# Editing a nanobody against a Maribellus cyclase

The target is a cyclase from Maribellus, possibly a single domain of it.

Target sequence: MIASFVKHKVDNFEAWKKVYEEFSKVRKEKGVIGASVLQEISDPETVIVVHEFDNLDVASRFFESEELKNAMKNAGVQGQPEIWIGNVKERTPF

Starting nanobody, numbered sequentially rather than by an antibody scheme: QVQLVESGGGLVQPGRSLRLSCAASGYDISNAMVAWYRQAPGKQRELVASINSSGNTAYADSVKGRFTISRDNGKNTVYLQMNSLKPEDTAVYYCNVILEDYWGQGTQVTVSS

Modelled complex:
Amino acid sequence: MIASFVKHKVDNFEAWKKVYEEFSKVRKEKGVIGASVLQEISDPETVIVVHEFDNLDVASRFFESEELKNAMKNAGVQGQPEIWIGNVKERTPF
Amino acid sequence: QVQLVESGGGLVQPGRSLRLSCAASGYDISNAMVAWYRQAPGKQRELVASINSSGNTAYADSVKGRFTISRDNGKNTVYLQMNSLKPEDTAVYYCNVILEDYWGQGTQVTVSS
């Protein structure tokens, strides 16, 4: 299992979040098996999105999908995102 | 105008090496995640390797231990060092800025005896 972390600025968090929520079915269809949305503490228009995938191939197809590109454009994403991808080696629920 | 130009492809024998370059112009890749993709005849395009702005890398299982992605932000360029090449690595190789619609035109890599 792998996780991606995507940090980007948005025009408006609430407007972005609405588009993100409307995209939920497409995320599931594209293989997202877990998701978290973080708002940066000191900047409400900076979002960190965490997605989980079974493997890197599933993740890469999500990143290259036209549906995602269109959703990001509609959501008011600004500039270049920062992206990290890693293997999920451990989760500790406490 | 944003342009990504791949180079360094060619015809090589199995077990040999090639180094691909992806030079960007009109776009500063310093903060970008850049990836190499490949597409073999009759197959879907697949991710080969990626590198983010912090140097975090990811590789497809088929190339781990053989390929190395690197970046030189001063030259606005990303590289793919391909070692121990196999016939299965035969494809057109593309670079792409992840989550952007910027693709190169590709460079052909052919691994054949």

Nothing here is measured in a laboratory: all structures and effects on binding are computed predictions.

## Design 1

The binder takes three edits: tyrosine 27 to phenylalanine, leucine 99 to phenylalanine and aspartate 101 to tyrosine. Tyr27, in CDR1, hydrogen-bonds to the target's Gln80. In CDR3, Leu99 rests on the target's hydrophobic patch of Val6, Phe63, Leu68, Met72, Pro81 and Ile83, while Asp101 forms a salt bridge with Lys69 near the like-charged Glu66.

The design scores about level with the start, which remains the current lead. Phe27 loses the hydrogen bond and Phe99 covers the same patch. Tyr101 trades its charge interactions for packing on Glu64 and Lys69 and a hydrogen bond to Phe63's backbone. Gains and losses may cancel.

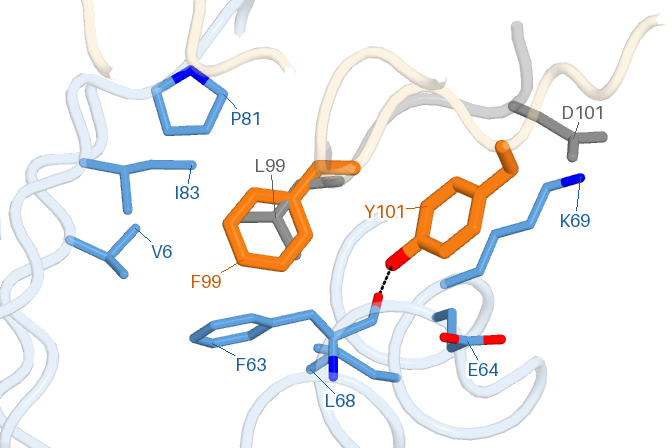
Leucine 99 to phenylalanine and aspartate 101 to tyrosine near Phe63, Glu64 and Lys69, with old side chains gray, new ones orange and target residues blue. The close-ups each come from a single predicted structure, whose polar contacts are dashed; a bond that most other predictions lack is treated as absent in the text.

## Design 2

Leucine 99 to isoleucine alters the residue on that hydrophobic patch. It scores below the current lead, and no reliable pose emerges. The two side chains are isomers, so shape probably matters: isoleucine branches nearer the backbone and may fit poorly.

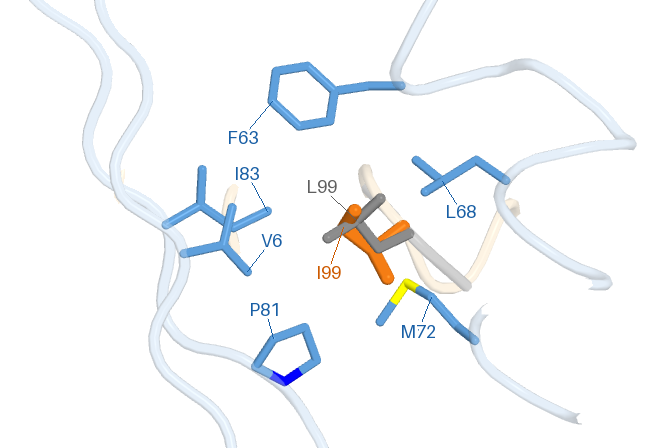
Leucine 99 to isoleucine, with the target's Phe63, Met72 and Ile83.

## Design 3

The edits are tyrosine 27 to leucine, serine 54 to methionine and leucine 99 to tryptophan. Tyr27 holds the target's Gln80, Ser54 in CDR2 grazes Trp84, and Leu99 covers the patch. By the score the result is inferior, and its placement is uncertain. Tryptophan may be too bulky, but no edit can be singled out.

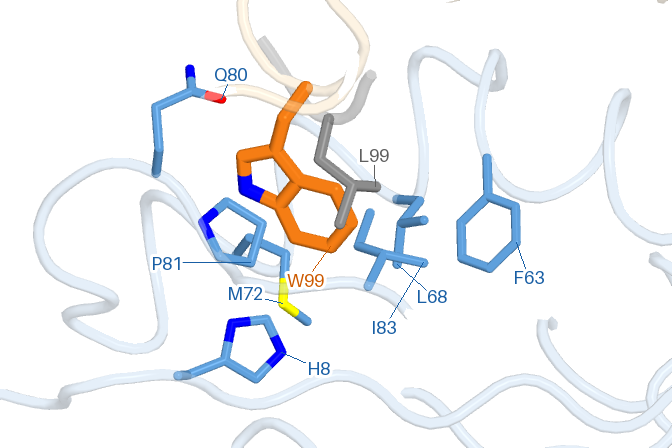
Leucine 99 to tryptophan, with the target's His8, Phe63 and Pro81.

## Design 4

Asparagine 52 to isoleucine replaces a CDR2 residue that hydrogen-bonds to the backbone of the target's Ile83. This scores below the current lead, without a dependable pose. Isoleucine's side chain cannot hydrogen-bond, so the loop probably loses its hold on the target's strand.

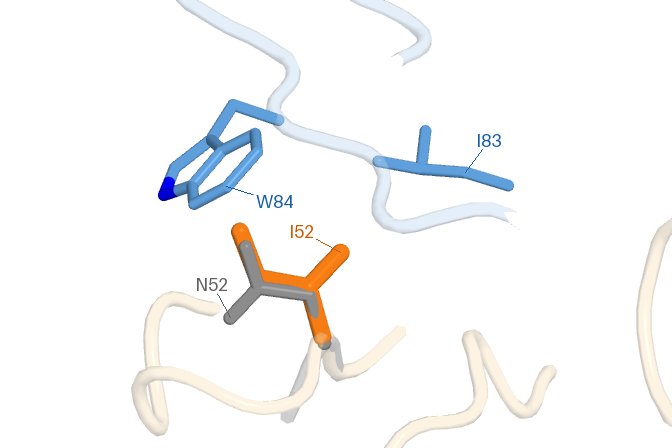
Asparagine 52 to isoleucine, laid onto the earlier pose beside the target's Ile83 and Trp84.

## Design 5

Serine 54 to histidine enlarges a residue that only brushes the target's Trp84. The design scores above the start and becomes the current lead. His54 packs against Trp84, probably because its flat ring offers the indole a surface that serine lacks.

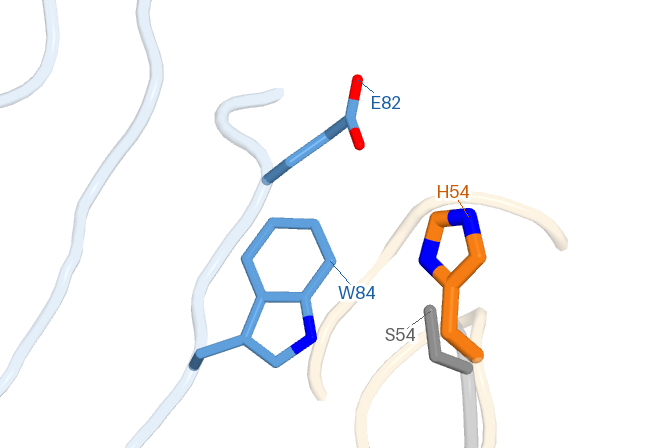
Serine 54 to histidine, with the target's Glu82 and Trp84.

## Design 6

Histidine 54 to glutamine changes that new partner of the target's Trp84. Glutamine is inferior by the score, so His54 stays. The contact fades to a light touch, suggesting that the ring matters more than length or polarity.

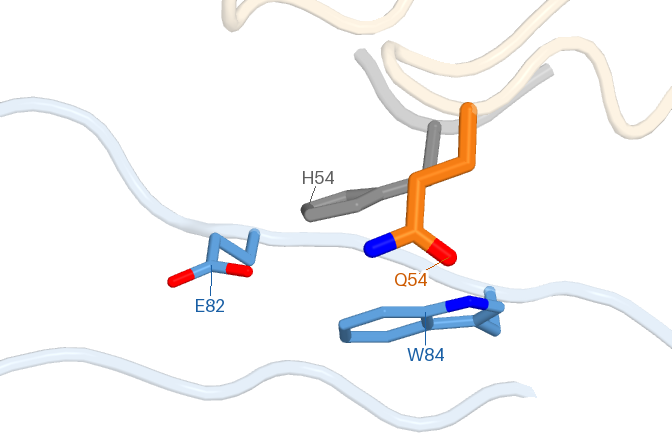
Histidine 54 to glutamine, with the target's Glu82 and Trp84.

## Design 7

Isoleucine 98 to leucine edits a CDR3 residue lying against the target's Phe63 and Ile83. The score is essentially unchanged, and the current lead stands. Leu98 keeps both partners, so this position seems less particular about branching than position 99.

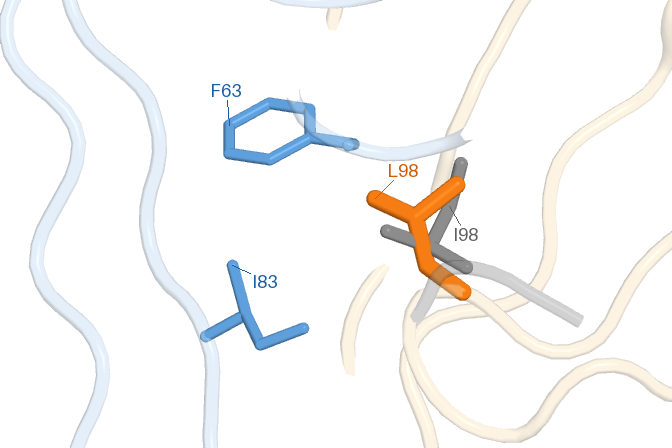
Isoleucine 98 to leucine, with the target's Phe63 and Ile83.

## Design 8

This design combines asparagine 31 to methionine, isoleucine 98 to proline and leucine 99 to phenylalanine. Asn31, in CDR1, skims the target's Gln80 and Pro81, while Ile98 and Leu99 share Phe63 and Ile83.

The combination scores below the current lead. Met31 adds little and Phe99 stays on the patch, but Pro98 makes no lasting contact, and the binder's Gln44 releases the target's Arg61. Proline, which also constrains the backbone, is a plausible but unproven cause.

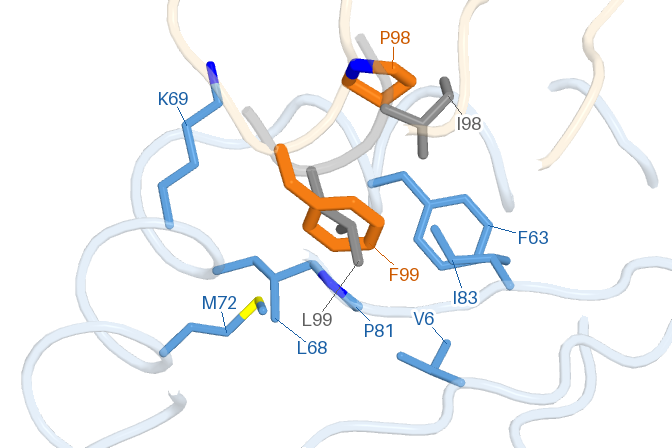
Isoleucine 98 to proline and leucine 99 to phenylalanine, with the target's Phe63, Met72 and Ile83.

## Design 9

Glutamate 100 to tyrosine replaces a CDR3 residue that hardly reaches the target's Lys69. By the score, it is inferior. Yet Tyr100 packs on the target's Gln80 and Pro81 and hydrogen-bonds to Gly79's backbone, and the binder's Ala32 and Tyr37 gain contacts too. These additions do not explain the outcome.

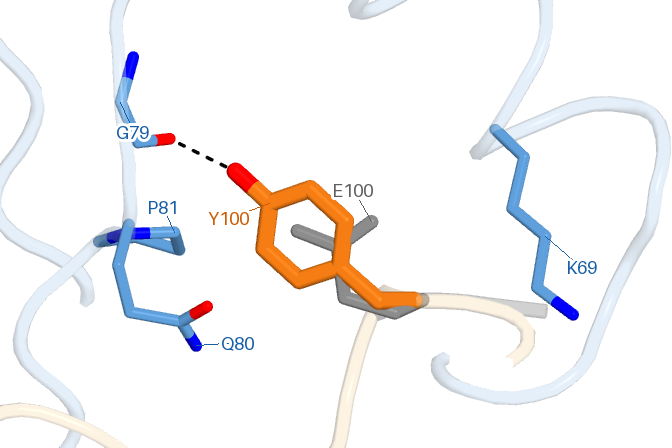
Glutamate 100 to tyrosine, with the target's Lys69, Gly79, Gln80 and Pro81.

## Design 10

The edits are alanine 32 to leucine, asparagine 56 to leucine and tyrosine 59 to threonine. Ala32 and Tyr59 lightly touch the target's Gln80 and Leu56, respectively. Asn56, in CDR2, packs on Trp84 and hydrogen-bonds to Ile85's backbone.

Together they score below the current lead. The binder's Leu32 now packs on Gln80, Thr59 remains peripheral, and its new Leu56 gives up the hydrogen bond and most of the packing. That loss may contribute, but it is not tested alone.

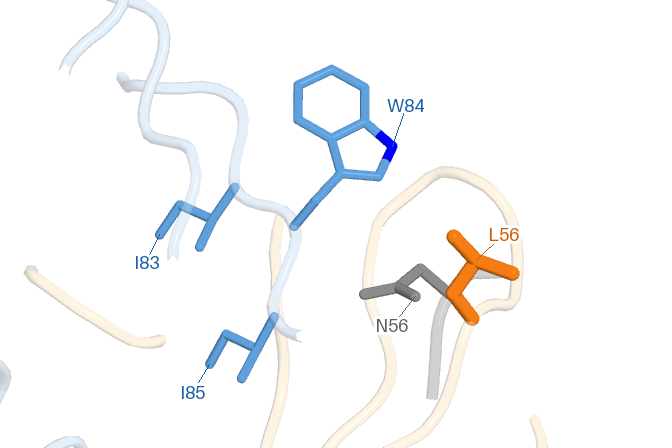
Asparagine 56 to leucine, with the target's Ile83, Trp84 and Ile85.

## Design 11

Here the binder takes asparagine 31 to glycine, asparagine 56 to serine and aspartate 101 to glycine. Asn31 skims the target's Gln80 and Pro81, Asn56 engages Trp84 and Ile85, and Asp101 pairs with Lys69 near Glu66.

The design is superior by the score and becomes the current lead, carrying all three edits forward. Each new residue makes only faint contact, so added packing cannot explain the gain. Relief of repulsion from Glu66 or freer loops might. Asn56's hydrogen bond is evidently dispensable here, which weakens the explanation for design 10.

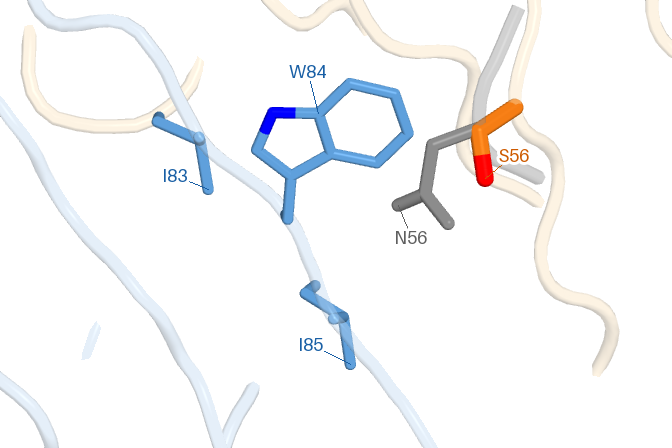
Asparagine 56 to serine, with the target's Ile83, Trp84 and Ile85.

## Design 12

Isoleucine 98 to valine trims one carbon from the residue against the target's Phe63 and Ile83. It scores above the current lead and replaces it. Val98 keeps both partners, and the binder's Ala58 regains packing on the target's Leu56, lost in design 11. A smaller hydrophobic side chain may let the surfaces settle together.

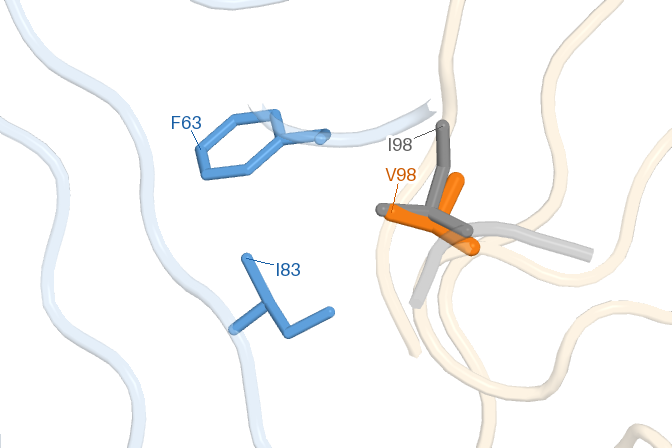
Isoleucine 98 to valine, with the target's Phe63 and Ile83.

## Design 13

Tyrosine 59 to phenylalanine removes the hydroxyl from a CDR2 residue just within reach of the target's Leu56. The design scores on a par with the current lead, which is kept. Phe59 stays marginal, suggesting that the hydroxyl contributes little, although neighboring Ala58 loses its packing.

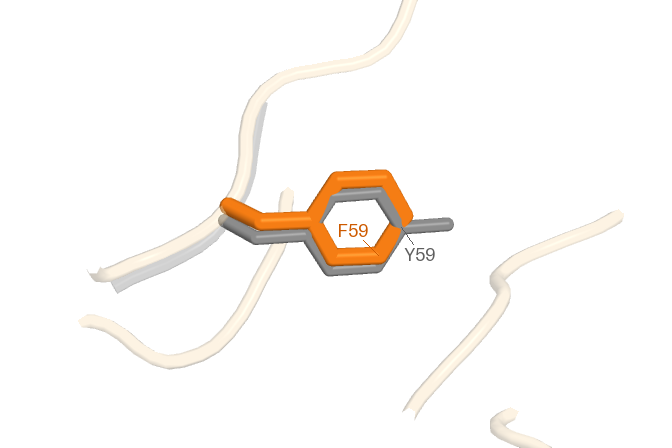
Tyrosine 59 to phenylalanine, with no target residue close enough to draw.

## Design 14

Tyrosine 59 to histidine puts a smaller, more polar ring at the same fringe of the target's Leu56. Again the score hardly moves, and Tyr59 stays. His59 makes similarly scant contact, which probably explains the indifference.

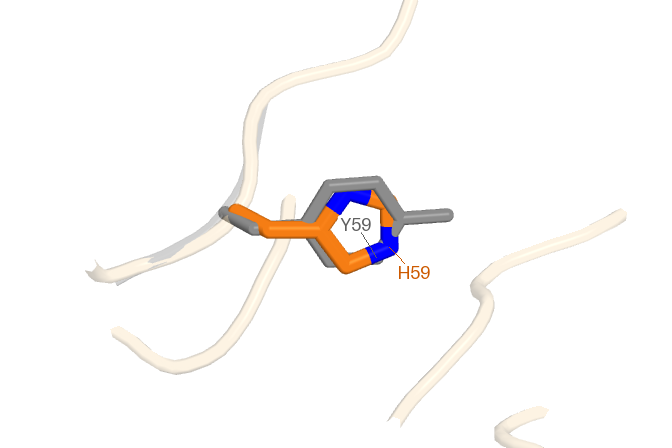
Tyrosine 59 to histidine, with no target residue near enough to show.

## Design 15

Asparagine 52 to aspartate puts a charge on the residue bonded to the backbone of the target's Ile83. This scores far below the current lead. Asp52 touches Trp84 but loses the hydrogen bond, and the binder's Gln44, Ser56 and Ala58 lose contacts too. Aspartate has nearly asparagine's shape but, like isoleucine, lacks a side-chain donor, so that donor is probably what counts.

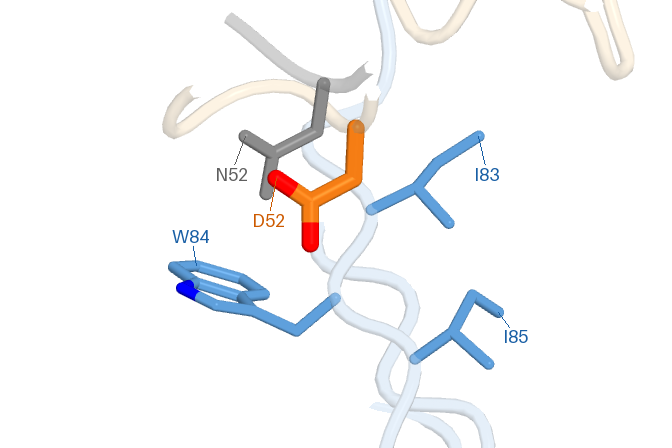
Asparagine 52 to aspartate, with the target's Ile83, Trp84 and Ile85.

## Design 16

The edits are methionine 33 to isoleucine, asparagine 52 to glycine and serine 56 to glycine. Met33, in CDR1, packs on the target's Ile83 and Ile85, Asn52 bonds to Ile83's backbone, and Ser56 now rests on Trp84.

The result is far inferior by the score, with no trustworthy pose. Losing Asn52 fits the earlier pattern, but all three edits disturb contacts with one strand, and their effects cannot be separated.

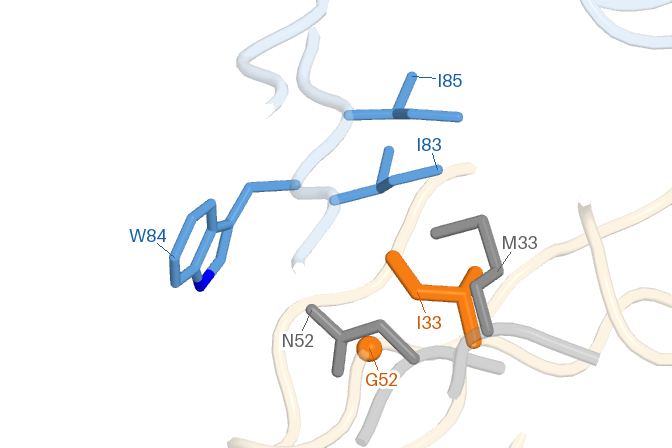
Methionine 33 to isoleucine and asparagine 52 to glycine, with the target's Ile83, Trp84 and Ile85.

## Design 17

Leucine 99 to arginine changes the residue covering the target's Val6, Phe63, Met72, Pro81 and Ile83. It scores below the current lead. Arg99 keeps Phe63, Met72 and Pro81 but loses Val6 and Ile83, probably because a charged tip is poorly suited to this nonpolar surface.

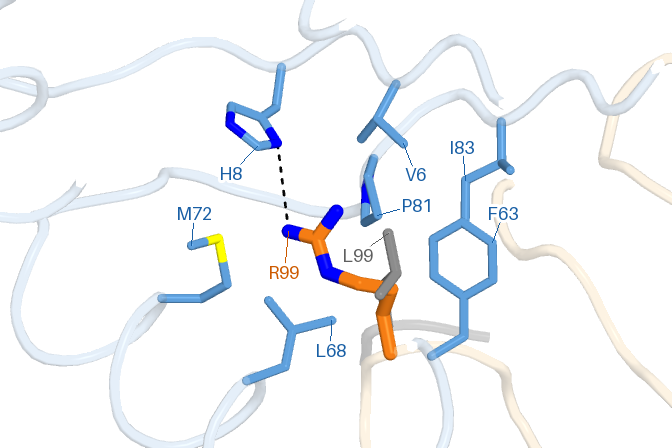
Leucine 99 to arginine, with the target's Val6, Phe63, Met72 and Ile83.

## What this target wants from a binder

Design 12 is the best overall, carrying Gly31, His54, Ser56, Val98 and Gly101. It scores far above the start, and its predicted interface is moderately confident.

Final sequence: QVQLVESGGGLVQPGRSLRLSCAASGYDISGAMVAWYRQAPGKQRELVASINSHGSTAYADSVKGRFTISRDNGKNTVYLQMNSLKPEDTAVYYCNVVLEGYWGQGTQVTVSS

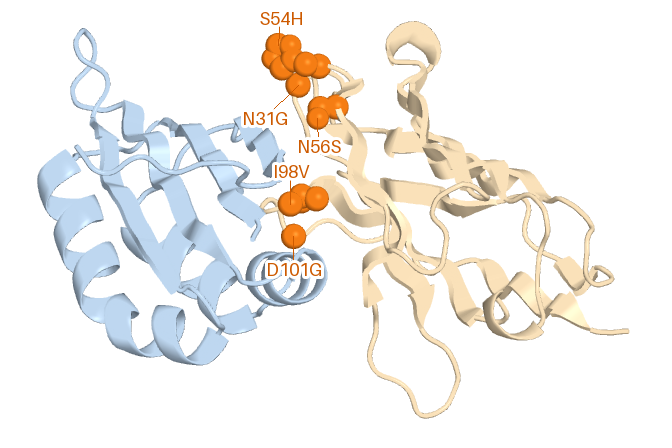
The final complex, with the target pale blue, the binder pale orange and the side chains that differ from the start as orange spheres.

The predictions favor a hydrophobic CDR3 against the target's Phe63 and Ile83, with compact valine at binder position 98 and leucine at 99. Phenylalanine at 99 appears tolerable, though it is tested only alongside other edits.

Along the target's strand, they favor binder Asn52 to hydrogen-bond to Ile83's backbone, and His54 to pack on Trp84 and hydrogen-bond to Glu82. Small residues at binder positions 31, 56 and 101 are favored as a group, while 59 accepts several rings.

Other modelled contacts are never edited in isolation. The binder's Met33 lies on the target's Ile83 and Ile85, and its Tyr27 and Asp28 hold Gln80. Its framework residues Tyr37, Gln44, Arg45 and Leu47 meet the target's helical stretch from Leu56 to Glu64.

The predictions argue against replacing the binder's Asn52 and against glutamine at 54, isoleucine or arginine at 99, tyrosine at 100 and, less certainly, proline at 98. Extra contacts alone do not ensure stronger predicted binding.